The target is the ribosomal processing cysteine protease Prp from Bacillota, and the starting design is a 75-residue minibinder.

Target sequence: MIRAAFAEQNGNLIGFSIQGHALFDEYGRDIVCAAVTSAVQLTANGITEVVGERAQVDVKENEISFRLSKDCRSKEAFQFLKALYLHLDLLRQDYSGTIDITISEV

Starting binder sequence: GPPSRSIEEIVRRLRRALEEQRLSPGDRAAAASFYGFLDAYERGRLYRLPPLFGITPEDIAYAAEVLLERIRRAQ

All structures and binding outcomes here are computed predictions rather than measurements.

The binder meets the target through its second and third helices and adjoining loops. Around the start of helix 2, binder Ser24 and the Gly26 backbone hydrogen-bond to target Asp94, and binder Asp27 to target Tyr95. Binder Ala29 and Ser33 engage target His87, while binder Phe34 and Phe37 lie along the target helix that carries Ile31, Ala34, Ala35, Ser38 and Gln41.

The following binder loop presents Tyr47, Leu49, Pro50, Leu52, Phe53 and Ile55 to that helix and to nearby strands and loops. From helix 3, binder Val66 and Leu67 rest on target Ile31, and binder Arg70 hydrogen-bonds to target Tyr95. This design is the first lead, and every replacement refers to the binder.

## Round 1: S33F

S33F replaces a helix 2 serine that hydrogen-bonds to target His87. The predicted call is worse binding, and the current lead stays. The variant cannot be placed reliably on the target. Phenylalanine lacks the bonding hydroxyl, and its ring is probably too large for the space between the helices.

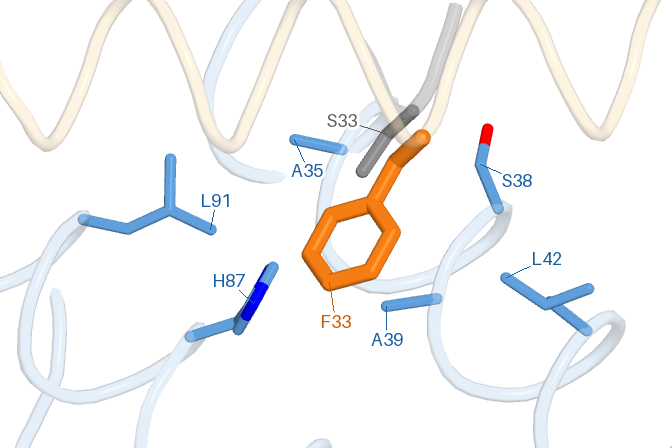
S33F, with the old side chain in gray, the new one in orange and target residues, including Ala35, Ser38 and His87, in blue. The close-ups each come from a single predicted structure, whose polar contacts are dashed; the text follows the consensus of the predictions, so the two can differ.

## Round 2: F34D and Y47L

F34D replaces a helix 2 ring lying on target Ile31, Ala34 and Ala35. Y47L changes a loop residue that touches target Asn45 and bonds to it through the backbone. The binder with both is predicted to underperform the current lead by a wide margin.

No dependable complex emerges. Burying a carboxylate against nonpolar side chains is a plausible cost, although the two effects cannot be separated.

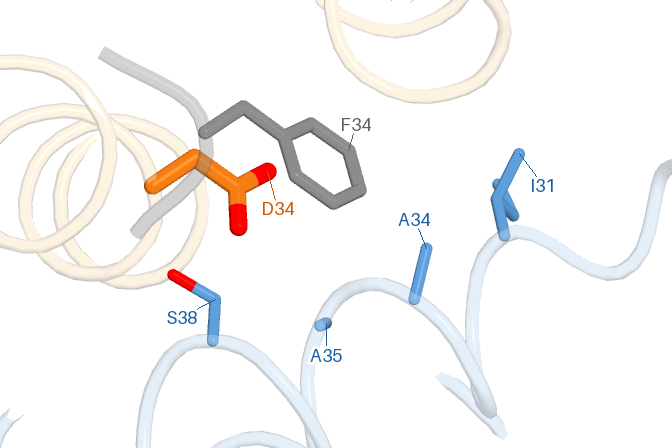
F34D beside target Ile31, Ala34, Ala35 and Ser38.

## Round 3: A29F

Binder Ala29, in helix 2, sits against target His87 and Leu91, with a backbone hydrogen bond to the histidine. If the binder undergoes A29F, its complex is expected to form less readily. The variant's position on the target is uncertain, but a site that suits a methyl group may have no room for a ring.

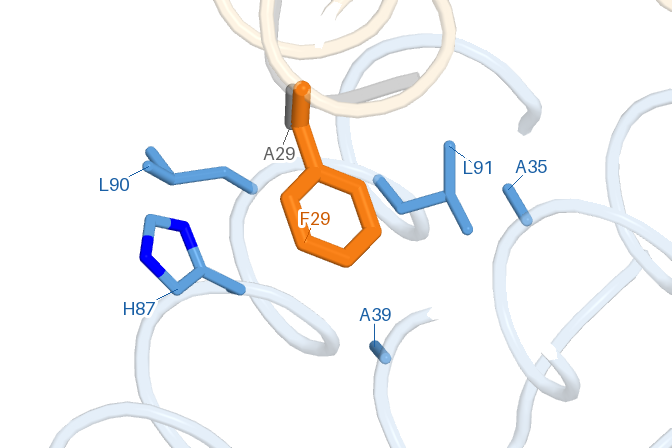
A29F near target His87, Leu90 and Leu91.

## Round 4: R48K

R48K changes a loop arginine that has no consistent contact with the target. Against the current lead, it likely ties on predicted binding, and it is not carried forward.

The lysine forms a salt bridge with target Glu49, and binder Phe53 gains target Glu63. However, that ring leaves target Gln19 and Gly20, and binder Tyr47 loses its backbone bond to target Asn45. The gains and losses may cancel.

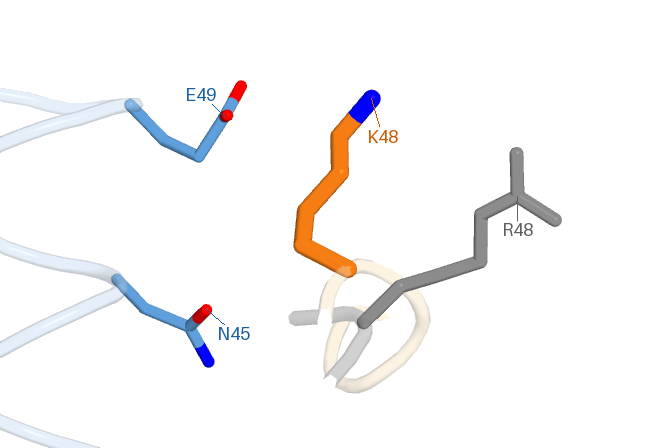
R48K with target Asn45 and Glu49.

## Round 5: G26K and F53G

G26K adds a side chain where the helix 2 backbone bonds to target Asp94, and F53G removes a loop ring resting on target Gln19, Gly20 and Asn62. The computed call is far worse binding.

The prediction settles on no clear arrangement. Losing the ring could empty a contact site and loosen the loop, and lysine could crowd the start of the helix, but neither is tested alone.

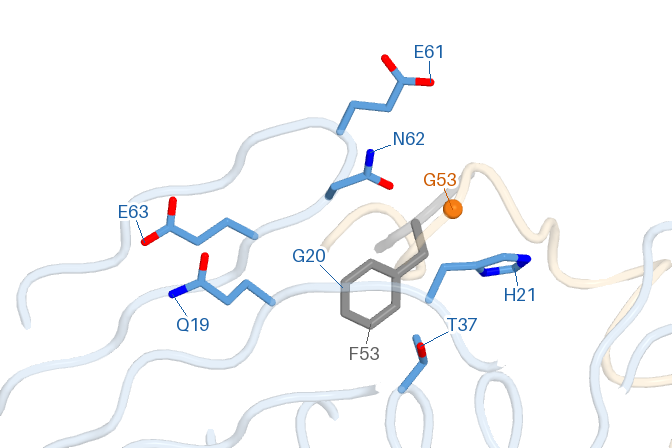
F53G among target residues including Gln19, Gly20 and Asn62.

## Round 6: Y47K and I55L

Y47K replaces the loop tyrosine against target Asn45, and I55L replaces a loop isoleucine against target Cys33 and Thr37. The binder with both is predicted to outbind the current lead by a large margin, and it becomes the lead.

Binder Lys47 keeps the backbone bond to target Asn45 and now touches target Glu49. Binder Leu55 retains the earlier contacts and adds target Phe24 and Ala34. Elsewhere, binder Ala29 reaches target Leu90, and binder Phe37 reaches target Leu42. Complementary charge and a better nonpolar fit may both contribute, so the credit belongs to the pair.

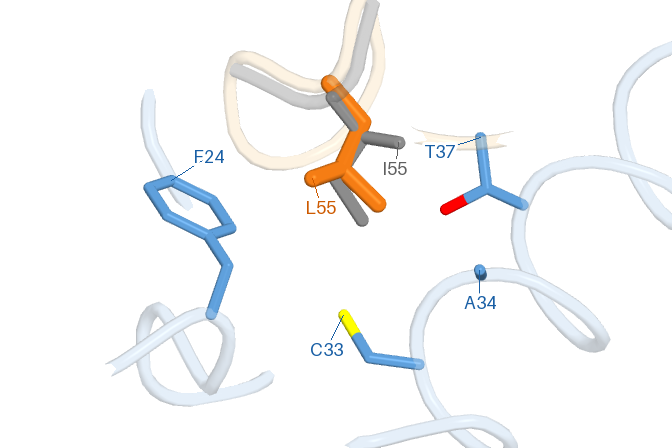
I55L with target Phe24, Cys33, Ala34 and Thr37.

## Round 7: L67A

Binder Leu67 extends from helix 3 onto target Ile31. If the binder undergoes L67A, its complex is predicted to form far less readily.

The alanine still touches target Ile31, but presumably covers much less of it. Binder Ser33 also shifts from target Ala39 to Ala35, and binder Leu55 loses target Phe24. The leucine's bulk may therefore help seat the wider interface.

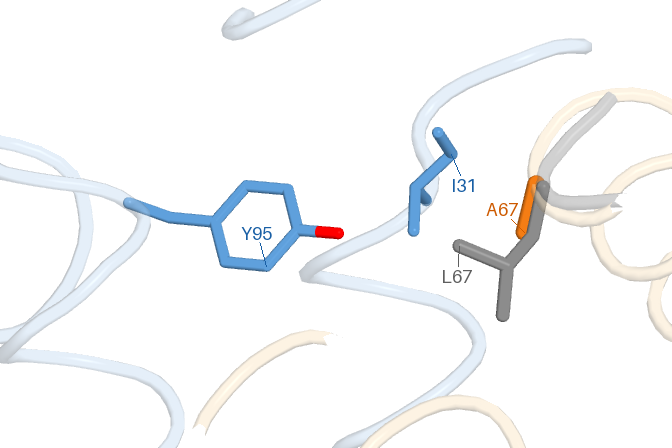
L67A near target Ile31 and Tyr95.

## Round 8: F34H

F34H puts histidine in place of the ring covering target Ile31, Ala34 and Ala35. Against the current lead, it likely loses heavily on predicted binding.

The histidine keeps both alanine contacts and hydrogen-bonds to the backbone of target Ile31. Binder Phe37 loses target Leu42, and binder Leu55 loses target Thr37. The new bond probably fails to repay the cost of stripping water from a polar ring on this nonpolar patch.

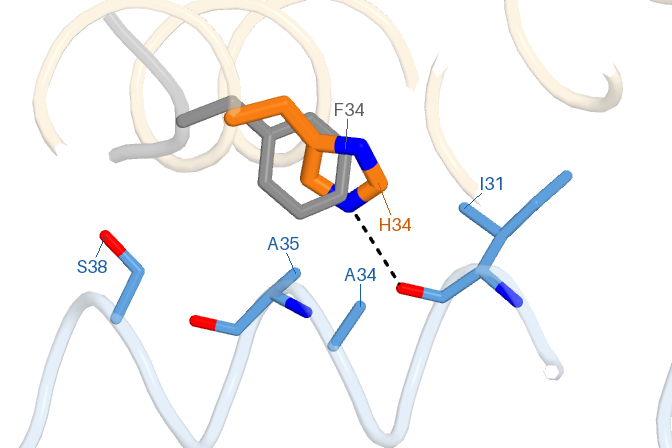
F34H against target Ile31, Ala34, Ala35 and Ser38.

## Round 9: F34M

F34M puts methionine in place of the same ring over target Ile31, Ala34 and Ala35. The predicted call is better binding, and this variant becomes the current lead.

The methionine touches the alanines but not target Ile31. Binder Ser33 now rests against target His87, and binder Leu52 adds target Gln41 and Val59, while contacts with target Leu42, Gly20 and Phe24 lapse. A flexible, unbranched nonpolar chain may follow this surface more easily than a rigid ring, letting its neighbours settle.

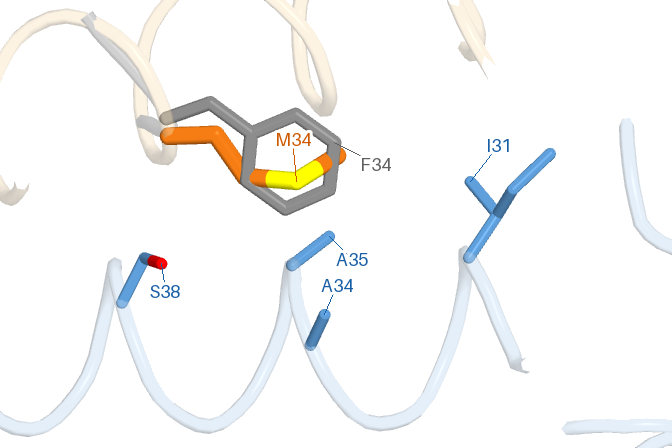
F34M alongside target Ile31, Ala34, Ala35 and Ser38.

## Round 10: A30T

A30T enlarges a helix 2 alanine that only grazes target Ile31, Ala35 and Leu91. The binder with A30T is predicted to fall far short of the current lead.

The threonine presses on target Ala35 and hydrogen-bonds to target Tyr95. Meanwhile, binder Ser33 loses its bonds to target His87 and the Ala35 backbone, and binder Ala29 leaves target Leu91. The branched side chain probably wedges the helices apart, which suggests that light contact need not mean spare room.

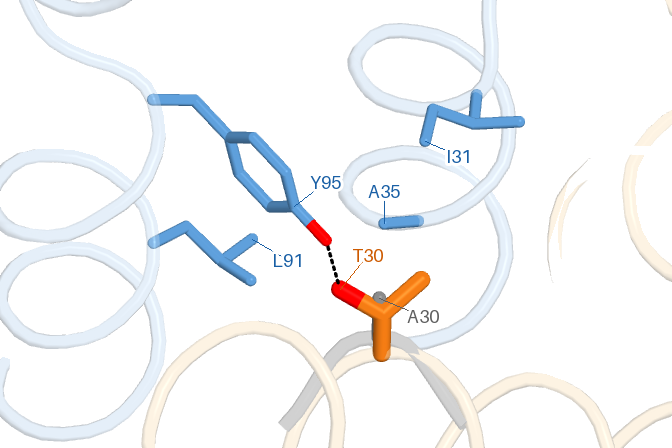
A30T among target Ile31, Ala35, Leu91 and Tyr95.

## Round 11: A30L and F53D

A30L replaces the same lightly touching alanine, and F53D replaces the loop ring that now lies on target Gln19, Cys33 and Asn62. With both replacements, the complex is expected to form far less readily.

The model gives no trustworthy placement. Leucine may overfill the space, as threonine appears to, and aspartate trades a broad nonpolar face for a charge. Either or both could be responsible.

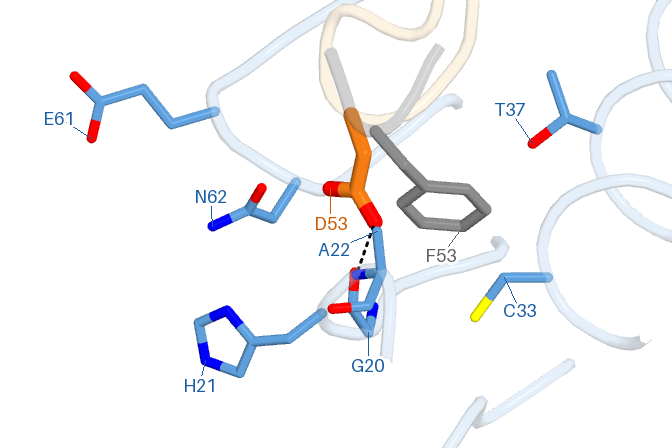
F53D near target Gly20, Cys33, Thr37 and Asn62.

## Round 12: G36L

G36L adds a side chain to a helix 2 glycine that just brushes target Leu42. Against the current lead, it likely loses on modelled binding.

Both the new leucine and binder Phe37 meet target Leu42, and binder Met34 reaches target Ile31. In the loop, however, binder Leu52 loses target Gln41 and Val59, and binder Phe53 trades target Gln19 for Ile2. The added bulk may improve local packing at the expense of the loop's fit.

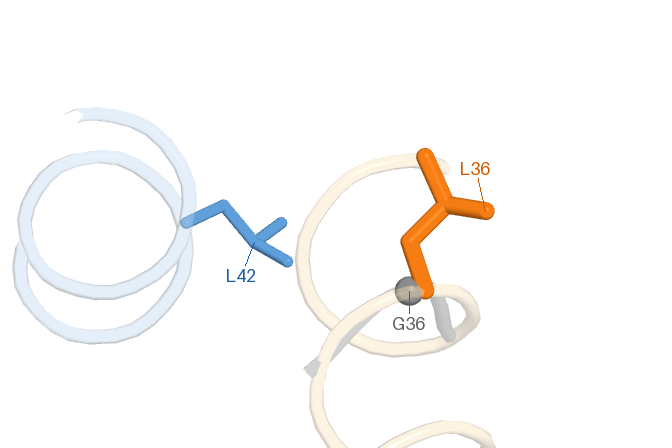
G36L beside target Leu42.

## Round 13: A29R

A29R replaces the alanine that now nestles against target His87, Leu90 and Leu91, its backbone bonded to the histidine. The predicted call is far worse binding.

The arginine touches both leucines and forms a salt bridge with target Asp94, but does not engage target His87. The hydrogen bonds from binder Ser24 to target Asp94 and from binder Ser33 to target His87 also disappear. Together with A29F, this suggests that a large side chain here disrupts a close fit, whether charged or nonpolar.

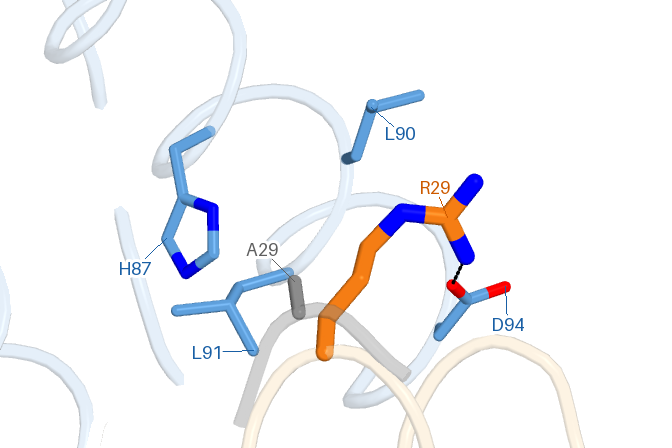
A29R with target His87, Leu90, Leu91 and Asp94.

## Round 14: M34L

M34L replaces the methionine lying on target Ala34 and Ala35. The binder with M34L is predicted to underperform the current lead substantially.

Leucine touches the same alanines, so the local contacts do not explain the result. Farther away, binder Leu52 loses target Gln41 and Val59, and binder Phe53 exchanges target Gln19 for Ile2, Gly20 and Ala22. Leucine's branching may alter how helix 2 sits, implying that nonpolar character alone is insufficient here.

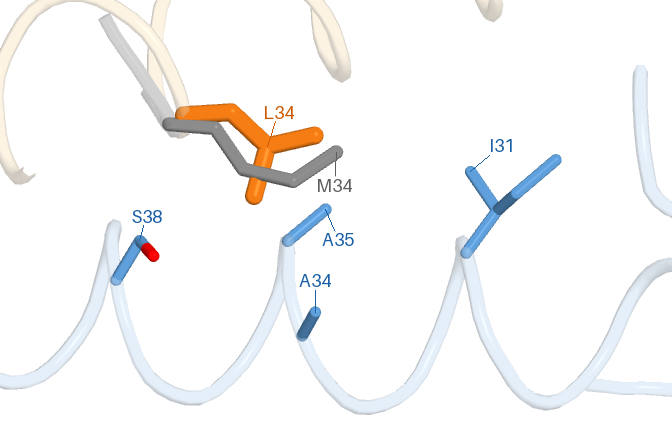
M34L facing target Ile31, Ala34, Ala35 and Ser38.

## Round 15: G26W and F53T

G26W replaces the glycine whose backbone bonds to target Asp94, and F53T replaces the ring on target Gln19, Cys33 and Asn62. If the binder undergoes both, its complex is predicted to form far less readily.

No reliable binding geometry results. Tryptophan may crowd the start of helix 2, and threonine may be too small to stand in for the ring, but their shares are unresolved.

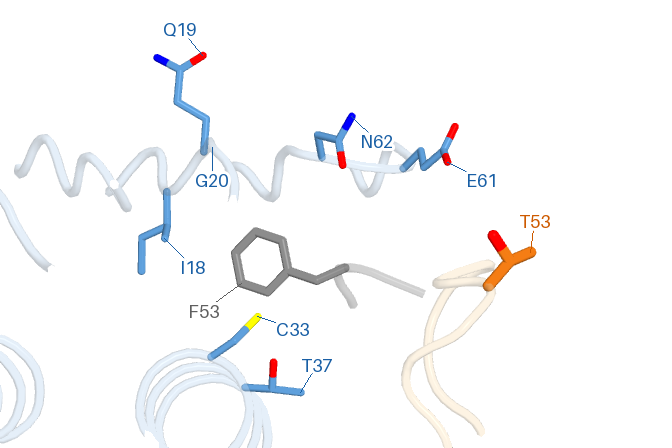
F53T, with the variant overlaid on the current lead's pose, near target Gln19, Gly20, Cys33 and Asn62.

## Round 16: M34F and K47V

M34F replaces the methionine on target Ala34 and Ala35. K47V replaces the loop lysine, which in the current lead has a backbone bond to target Asn45 and a salt bridge with target Glu49. Against that lead, the pair likely loses on predicted binding.

The phenylalanine regains target Ile31, but binder Ser33 loses its bond to the backbone of target Ala35. The valine keeps the backbone bond and touches target Glu49 without pairing with its charge. The result fits the earlier preference for methionine, and the missing salt bridge may add to the cost.

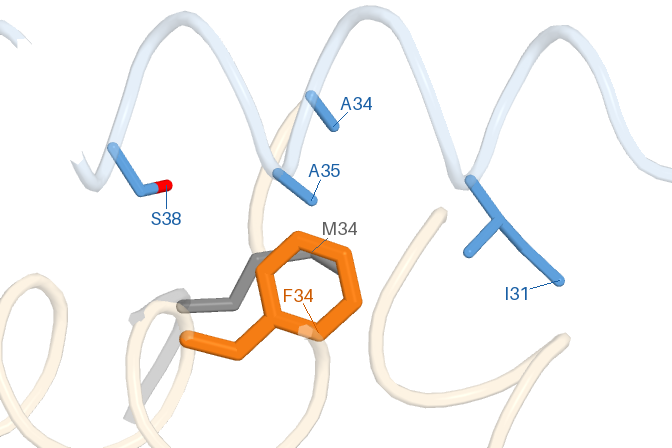
M34F next to target Ile31, Ala34, Ala35 and Ser38.

## The final design

The best design is the lead from round 9, which carries F34M, Y47K and I55L. It is predicted to bind far better than the start, and its interface is modelled with confidence.

Final binder sequence: GPPSRSIEEIVRRLRRALEEQRLSPGDRAAAASMYGFLDAYERGRLKRLPPLFGLTPEDIAYAAEVLLERIRRAQ

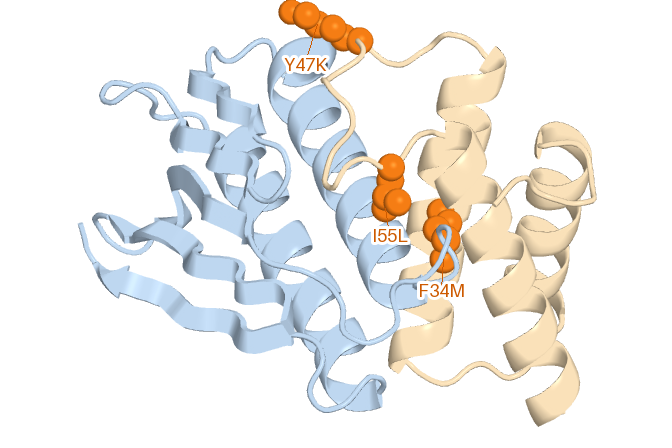
The whole final complex, with the target in pale blue, the binder in pale orange and the side chains that differ from the start as orange spheres.

## What the target wants from a binder

The predictions favor small residues where binder helix 2 approaches target Ala35, His87 and Leu91: alanine at binder positions 29 and 30, and a hydrogen-bonding serine at 33. Glycine is preferred to leucine at 36. At binder position 34, over target Ala34 and Ala35, flexible nonpolar methionine ranks above phenylalanine, while histidine and leucine fare poorly. Binder Ser24, Gly26 and Asp27 supply hydrogen bonds to target Asp94 and Tyr95.

In the binder loop, the favored combination is Lys47 near target Glu49 and Leu55 near target Cys33, with binder Leu52 and Phe53 providing broad nonpolar contact. Keeping binder Phe53 and Gly26 is prudent, although both are replaced only in paired changes. On helix 3, position 67 favors leucine's bulk against target Ile31.

The predictions argue against enlarging the small helix 2 residues, placing polar groups at binder position 34 or trimming position 67. They also disfavor adding a hydrogen bond or salt bridge when it displaces the close contacts around it.